A tryptophan in a loop, with phenylalanines and arginines nearby, marks this site on Spt3, a subunit of the SAGA transcriptional coactivator complex, here from Hypocreomycetidae fungi. All structures below are predicted, and every verdict on binding is computed from them rather than measured.

Target sequence: MASNGPKFRQEIQQMMYVAGETLEAAVEAISLVEDIIRDQVVQMLTVANNLAARRGSRVFSNNDLIFQFRHDAARVGRLRNFLAWKGIRRTTKDSEDDKAELAAEEPASFDDLAGDPADEISAKEAKAPVVHLPWDISSFFPDNIPESLFDDETLDESNDAVLEKLRKADHKTRNMTADEYATWSEYRHASFTWRKAKRFREWSGLGIIADHRPNDDVLDILGFLTCEMVQRLTELALEIQAREIERDKGNGDAPAAVIPEANASEGLFASAEKSREPISPKHIRLAFEKLQVRPKRSYVMLNGTRFPQRSDLRLI

Starting 68-residue minibinder: SERARRELQEANEEFYAQLRSDDPQEDFRRAHAALASGDDSGVPPSMRPFVRYVRERPEVLRWVRENS

Backbone model:
Amino acid sequence: MASNGPKFRQEIQQMMYVAGETLEAAVEAISLVEDIIRDQVVQMLTVANNLAARRGSRVFSNNDLIFQFRHDAARVGRLRNFLAWKGIRRTTKDSEDDKAELAAEEPASFDDLAGDPADEISAKEAKAPVVHLPWDISSFFPDNIPESLFDDETLDESNDAVLEKLRKADHKTRNMTADEYATWSEYRHASFTWRKAKRFREWSGLGIIADHRPNDDVLDILGFLTCEMVQRLTELALEIQAREIERDKGNGDAPAAVIPEANASEGLFASAEKSREPISPKHIRLAFEKLQVRPKRSYVMLNGTRFPQRSDLRLI
Amino acid sequence: SERARRELQEANEEFYAQLRSDDPQEDFRRAHAALASGDDSGVPPSMRPFVRYVRERPEVLRWVRENS
């Protein structure tokens, strides 16, 4: 029974809902998403362990995970903001002697502002500290250098990425009913990792594949990244389905219901809006394949030497 | 200047991922000495993007010289 189904069925369905799949997805589609995300996690942990080993460390750090996304400025910007607000909450919680549970605040750190996306304060006006990464421009300077001396757009890029995410959320929620918004607000907290650390470790192989420092943010970062991966995969799958539906309208593949029922006055409008089926494993597989298209020149630098990339998996 | 910024970012990524220097603290020391003196002959290859970035930005160069 439970051993035959996906381990994160409810969480994945909620993440897909937030991304736009308002219909109940088939268990087969959810299982495929779960399998894809598990492979993504295993890849990230394996690469993080290799990066740590090259630095001479037996244990990977938060930065070994984040480094893998260094070319996605928007994602790194959102992640910097997530970590900045998590740090603020950790400082507050130190006076309450509750530090170990900060890993459970993903993705809840934005909800601690007690508002929906349309009511949130602009990230540009927030005074959260800048989270610096070892490969930032500033890393070669002493810590006391004034930030005004840099032509460093890190904070602006992070704020812009957060604002764009908020703008998209506002657009999605603008026309929702109160009930739909309540569901969306609840479901945006879905996480593979929050209050599920044991299940996540057993499912992903964390601790077997690679180790991390105690009290690190690894689980929160993985929860943030995997949630965004499910949403991105779902958004693309919905886009593929929409093109498929539009193509089928041109072919006349959706015949009208012939037999009238008691729903003649309202059933026609309801039937037109209910004609979309939930995204299927086909749509998920096509979306994933599209995300796996590789650049022609993918190389890995080892000890200053370039090698062809051997990974078969591109991160979502 | 955008080219120098990009080159420095790439160098930082390589430094993080592959440990391009046997002695990073000495490399930093040599780079700062070169910026102070104006003589780049001692700049390690790992630090050339940093020195170029700083030289293109007079306010940054002045700060580095004053706080070396």
């Amino acid at each position: 029974m439970a051993s035959n189904g996906p381990k994160f069925r409810q969480e994945i369905q909620q993440m897909m809902y937030v991304a736009g799949e308002t219909l109940e997805a088939a268990v087969e589609a959810i299982s495929l998403v779960e399998d894809i995300i598990r492979d993504q996690v295993v890849q990230m942990l394996t690469v993080a362990n290799n990066l740590a080993a090259r630095r001479g460390s037996r244990v990977f750090s938060n930065n070994d995970l984040i480094f893998q996304f260094r070319h996605d400025a928007a994602r790194v910007g959102r992640l910097r903001n997530f970590l900045a607000w998590k740090g603020i909450r950790r400082t507050t919680k130190d006076s309450e002697d509750d530090k170990a549970e900060l890993a459970a605040e993903e993705p809840a750190s934005f909800d601690d502002l007690a508002g929906d996306p349309a009511d949130e304060i602009s990230a540009k006006e927030a005074k959260a500290p800048v989270v610096h990464l070892p490969w930032d421009i500033s890393s070669f300077f002493p810590d006391n250098i004034p930030e005004s001396l840099f032509d460093d757009e890190t904070l602006d890029e992070s704020n812009d990425a957060v604002l764009e995410k908020l703008r998209k959320a506002d657009h999605k929620t603008r026309n929702m009913t109160a009930d739909e918004y309540a569901t969306w607000s609840e479901y945006r907290h879905a996480s593979f990792t929050w209050r599920k650390a044991k299940r996540f470790r057993e499912w992903s192989g964390l601790g077997i594949i690679a180790d991390h420092r105690p009290n690190d943010d690894v689980l929160d970062i993985l929860g943030f990244l995997t949630c965004e991966m499910v949403q991105r995969l779902t958004e693309l799958a919905l886009e593929i389905q929409a093109r498929e539906i539009e193509r089928d309208k041109g072919n006349g593949d959706a015949p009208a219901a012939v037999i009238p029922e008691a729903n003649a006055s309202e059933g026609l409008f309801a039937s037109a809006e209910k004609s979309r089926e939930p995204i299927s494993p086909k749509h998920i597989r096509l979306a994933f394949e599209k995300l796996q298209v590789r650049p022609k020149r993918s190389y890995v630098m080892l000890n200053g030497t370039r090698f062809p990339q051997r990974s078969d998996l591109r991160l979502i | 200047s955008e080219r120098a910024r990009r080159e420095l970012q790439e160098a930082n990524e390589e430094f993080y991922a592959q440990l391009r220097s046997d002695d990073p603290q000495e490399d930093f020391r040599r780079a700062h000495a070169a910026l102070a003196s104006g003589d780049d002959s001692g700049v390690p290859p790992s630090m050339r993007p940093f020195v170029r970035y700083v030289r293109e930005r007079p306010e940054v160069l002045r700060w580095v010289r004053e706080n070396s």

Initially, the binder's first helix sets N12, E13 and Y16 against target W135, while later helices cover target F140 and F141. Each variant is built from and compared with the incumbent, the best design so far.

How does the starting design take R5A + E13Q + R57V?

Computed binding goes down sharply, with no reliable pose. Binder R5 and E13 originally form salt bridges with target D152 and R70, while loop residue R57 has no steady partner. Removing charges may hurt, but no single replacement can be blamed.

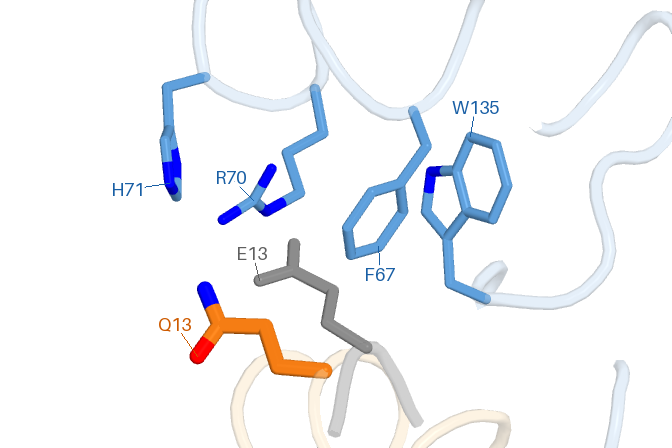
E13Q near target F67, R70 and W135, with the old side chain gray, the new one orange and target residues blue. These views use one predicted model apiece and draw its polar contacts as dashes; some don't hold up in repeat predictions, and the text doesn't count them.

What follows from R20A + Q25L, in a loop and helix 2?

The variant comes out far behind in the prediction and cannot be placed with confidence. Neither original residue steadily touches the target, so contacts do not explain the loss.

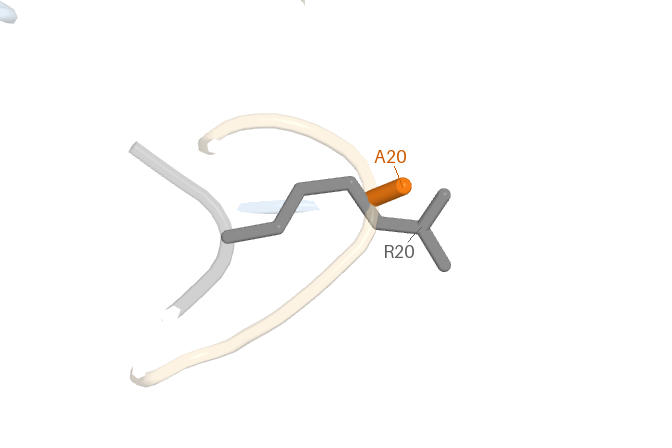
R20A, overlaid on the earlier pose, with no target residue close enough to draw.

How does N12M + W63H fare?

Computed binding goes up greatly, making this the incumbent. Binder N12's hydrogen bonds to the target backbone give way to methionine lying against target W135, D136, I137 and F140. In helix 4, H63 gives up tryptophan's contacts along target P142 to L149, and the pose shifts. A flexible, nonpolar methionine plausibly suits this greasy patch, though either replacement could drive the gain.

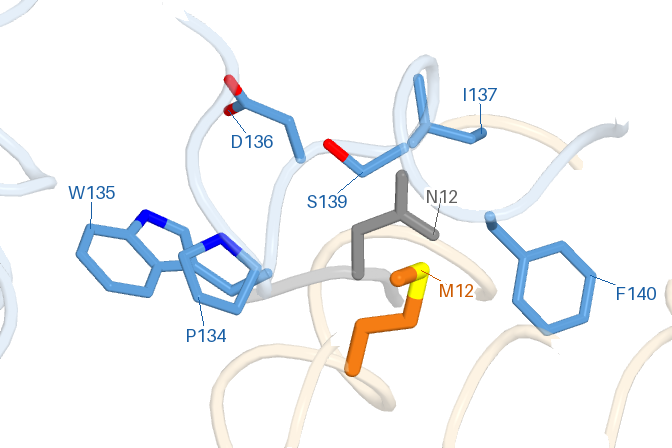
N12M among target W135, D136, I137 and F140.

What does R5K + M12V do to helix 1?

It leaves the design far behind in the prediction. Binder K5 keeps arginine's salt bridge to target E153 but loses target I137, and V12 reaches only target W135. Valine is probably too short to span the patch.

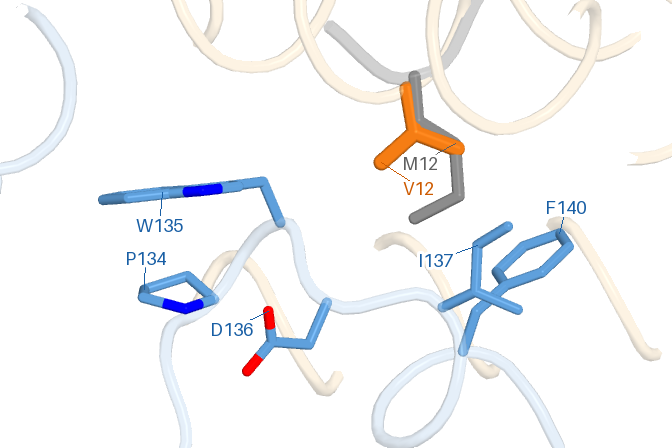
M12V beside target W135, I137 and F140.

Where does R5G + Y16F + Q18D land?

Computed binding drops steeply. In a shifted pose, binder G5 loses target I137 and E153, and F16 loses target F67. The lost packing, and glycine's tendency to loosen helices, may outweigh a new salt bridge from binder D18 to target R54.

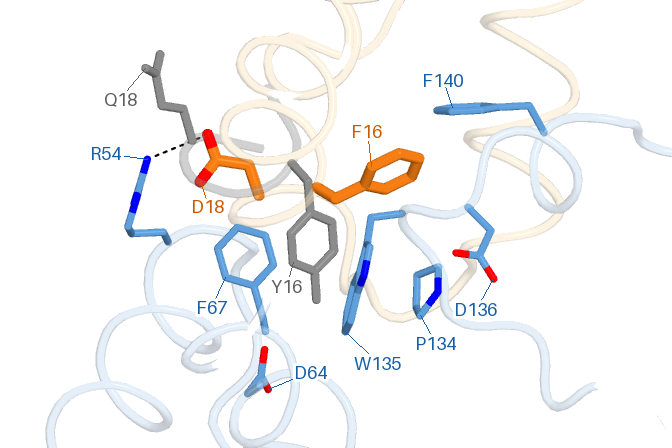
Y16F + Q18D with target R54, F67, P134 and W135.

What comes of E14H + D22M + H32W?

This variant finishes far behind in the prediction. Binder positions 14 and 22 make little or no contact either way. In helix 2, W32 keeps target F140 and F141 but loses P142, while binder L8 and F50 leave target F140. The bulky tryptophan may disturb neighbouring packing.

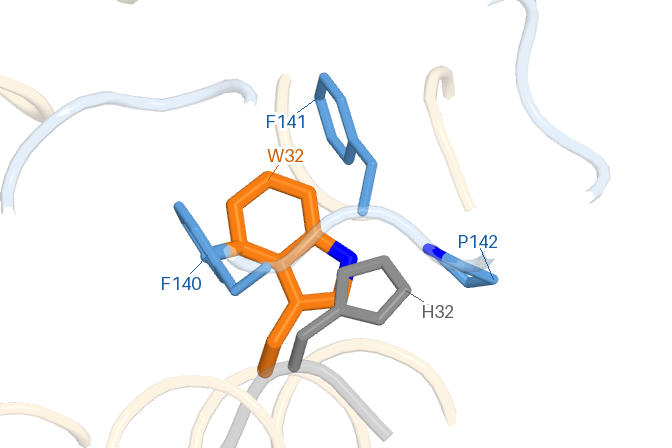
H32W against target F140, F141 and P142.

And S21G + Q25P?

Computed binding falls a long way, and the pose becomes uncertain. In the incumbent, binder S21 grazes target R55 and Q25 rests on target P134. Flexible glycine and rigid proline could reshape the turn into helix 2.

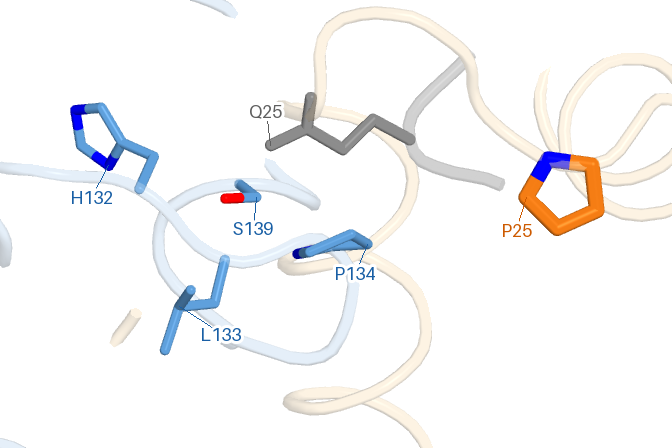
Q25P, overlaid on the earlier pose, near target H132, L133 and P134.

How does the incumbent respond to E10P + R20E + D22N?

Its computed binding goes far down. Binder R20 lies against target R54 and R55 and hydrogen-bonds to the former's backbone, whereas E20 only brushes them despite its complementary charge. Binder N22 and P10 have no steady partners, but proline may distort helix 1.

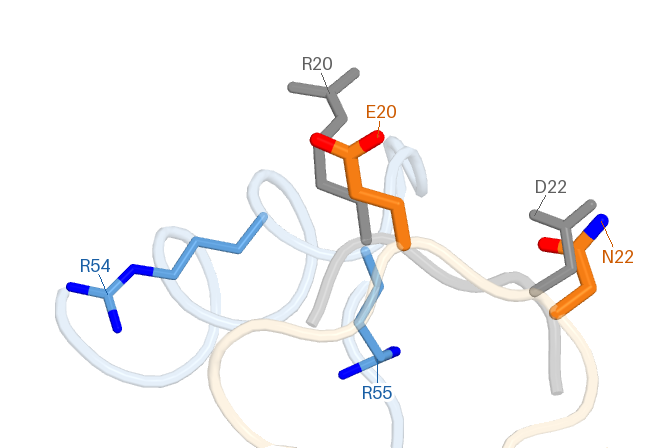
R20E + D22N beside target R54 and R55.

What is the effect of E13A + F28Y?

The prediction is about level, so the incumbent stays. Binder A13 loses the salt bridge to target R70 but still meets target W135, and Y28 holds target F140 as phenylalanine does. The bridge appears dispensable here, perhaps offset by a new one between binder R29 and target D143.

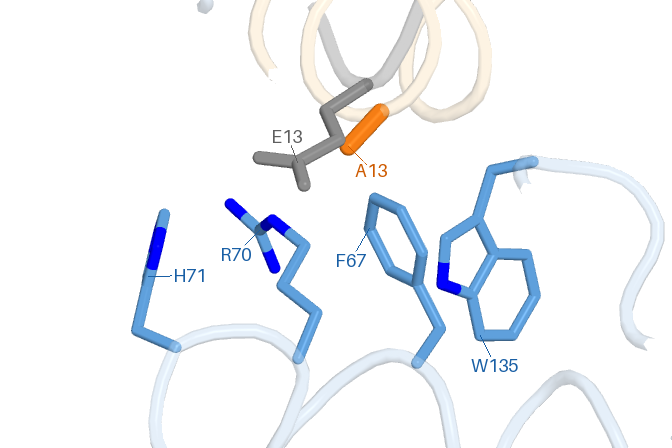
E13A facing target F67, R70 and W135.

What about E10L + E13A + A17L?

This combination comes out far behind in the prediction, without a dependable pose. Binder A17 normally sits against target F67, and position 10 has no steady contact. Since the previous variant tolerates E13A, suspicion falls on the leucines, though the contacts offer no clear cause.

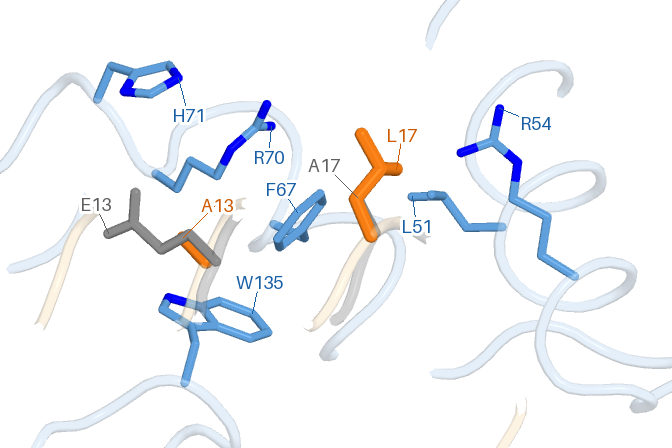
E13A + A17L, overlaid on the earlier pose, near target R54, F67 and R70.

How does M12L + Y16V compare?

Computed binding goes down heavily. The binder shifts, with L12 touching only target I137 and V16 trading target F67 and P134 for R70. These branched side chains seem unable to reproduce methionine's reach and tyrosine's broad face.

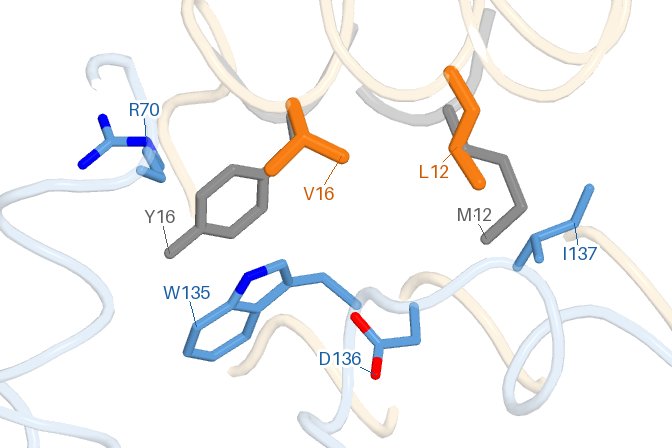
M12L + Y16V near target R70, W135 and I137, with the old binder overlaid on the new pose.

What happens with M12N + S21A + Q25L?

The design slips far behind in the prediction and finds no trustworthy placement. The incumbent's S21 skims target R55, and its Q25 meets target P134. Restoring polar asparagine probably sacrifices methionine's nonpolar packing, although that replacement is not isolated.

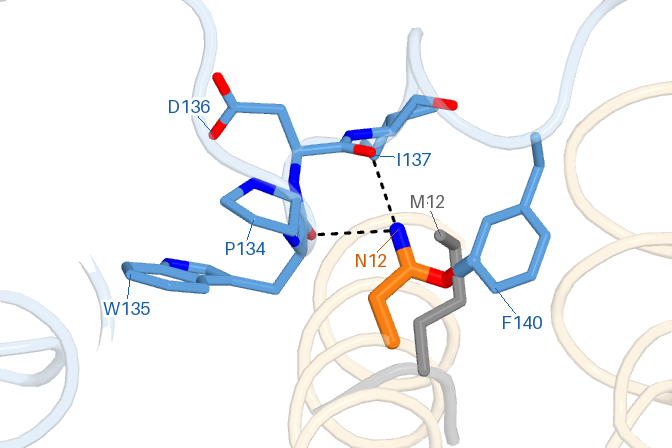
M12N next to target W135, I137 and F140.

Where does R20A + Q25L + H32F leave the design?

It comes out ahead in the prediction and becomes the incumbent. Binder L25 extends glutamine's contact with target P134 to H132 and F140. Binder F32 keeps target F140 and F141, while A20 releases target R54 but retains R55. More nonpolar surface around the target's rings is a likely benefit. R20A + Q25L fares badly in the starting design, so its value apparently depends on F32 or the carried N12M + W63H.

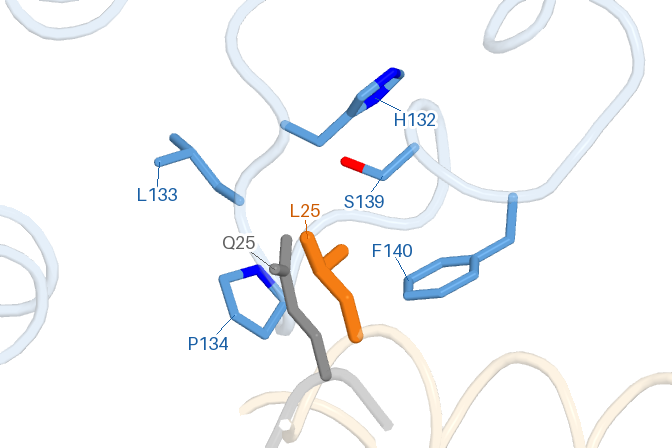
Q25L alongside target H132, P134 and F140.

What does E14Y + Y16M bring?

Computed binding sinks far below the incumbent's, and no pose is convincing. Before replacement, binder E14 touches target M301, and Y16 nestles against target F67, P134 and W135. Losing that ring, or adding bulk at binder position 14, could be responsible.

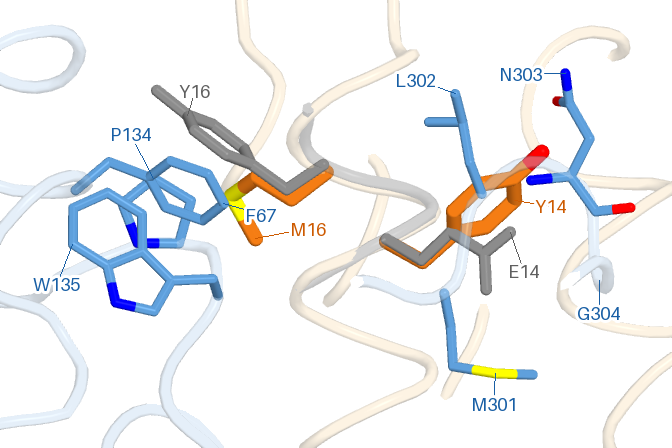
E14Y + Y16M, overlaid on the earlier pose, near target F67, W135 and M301.

How is E13K + Y16W judged?

The prediction puts it far behind, with its placement unresolved. Lysine brings a positive charge where binder E13 pairs with target R70, and tryptophan may be too large for tyrosine's space beside target W135.

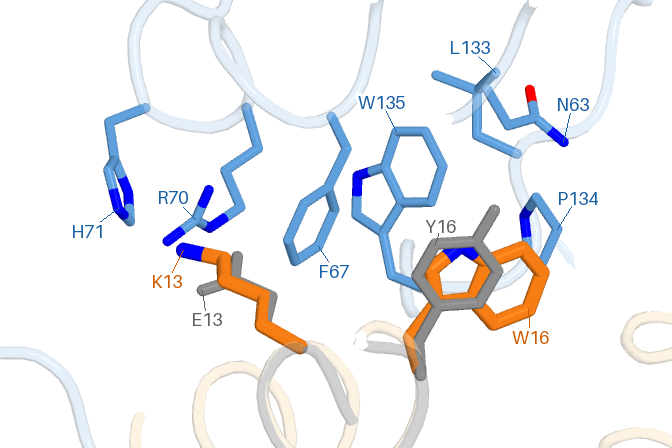
E13K + Y16W, overlaid on the earlier pose, near target F67, R70 and W135.

What results from A17E + V64L?

Computed binding is essentially unchanged, and neither replacement is kept. Binder E17 adds a salt bridge to target R54 and still touches F67. However, binder E13 loses target F67, and L64 in helix 4 meets target F141 more faintly than valine does, so the effects may cancel.

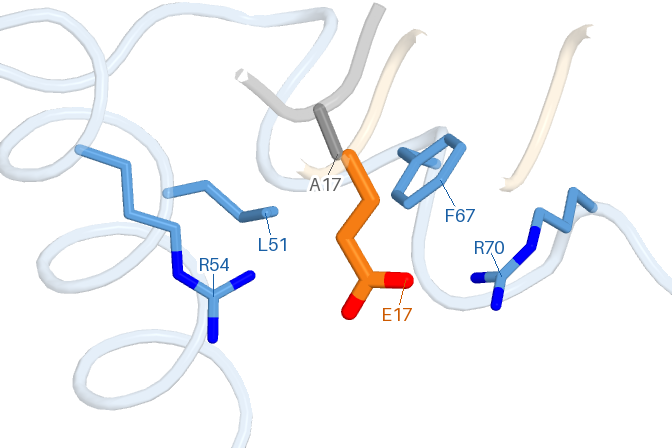
A17E among target L51, R54, F67 and R70.

How does M12F + E14G + R29L turn out?

It comes out far behind in the prediction, lacking a credible pose. The incumbent's M12 and R29 both touch target F140, and its E14 meets target M301. A rigid ring may not fit where methionine bends, and glycine may weaken helix 1.

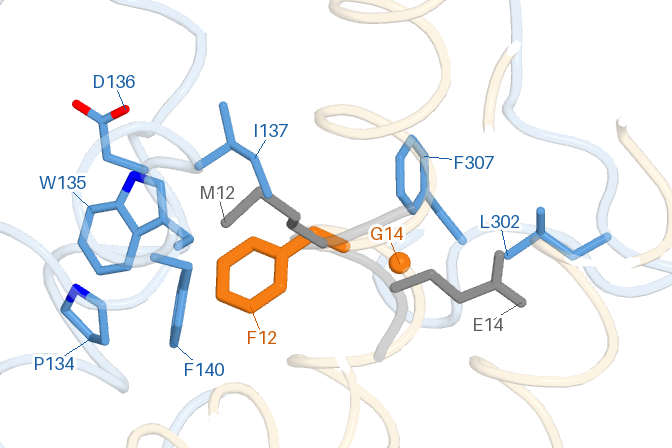
M12F + E14G near target W135, I137, F140 and L302.

The best design overall carries N12M + R20A + Q25L + H32F + W63H and comes out far ahead of the start in the prediction, with a confidently modelled interface.

Its sequence: SERARRELQEAMEEFYAQLASDDPLEDFRRAFAALASGDDSGVPPSMRPFVRYVRERPEVLRHVRENS

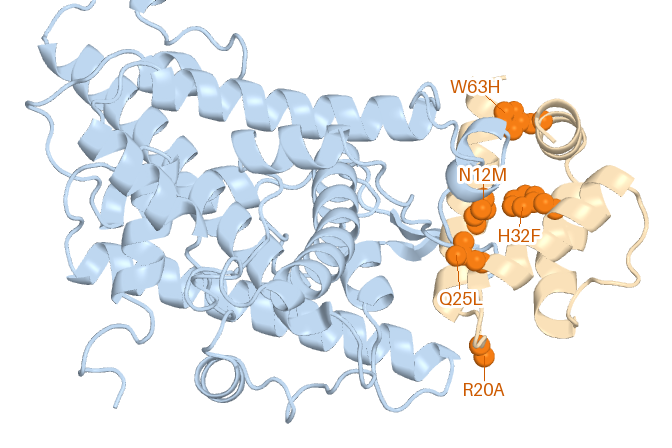
The final complex, with the target pale blue, the binder pale orange and side chains that differ from the start as orange spheres.

The predictions favor a binder that covers target P134, W135, I137, F140 and F141 with well-fitted, largely nonpolar side chains. On binder helix 1, that means flexible methionine at 12 and tyrosine at 16, which also reaches target F67. On helix 2, it means leucine at 25, an aromatic ring at 28 and phenylalanine at 32. These preferences are inferred from combined replacements.

Salt bridges seem less decisive, since variants that lose one to target R70 or gain one to target R54 can come out level. The predictions disfavor variants with short, branched or aromatic residues at binder position 12, the tested substitutes for Y16, tryptophan at 32, lysine facing target R70, or new glycines and prolines in and between the first two helices.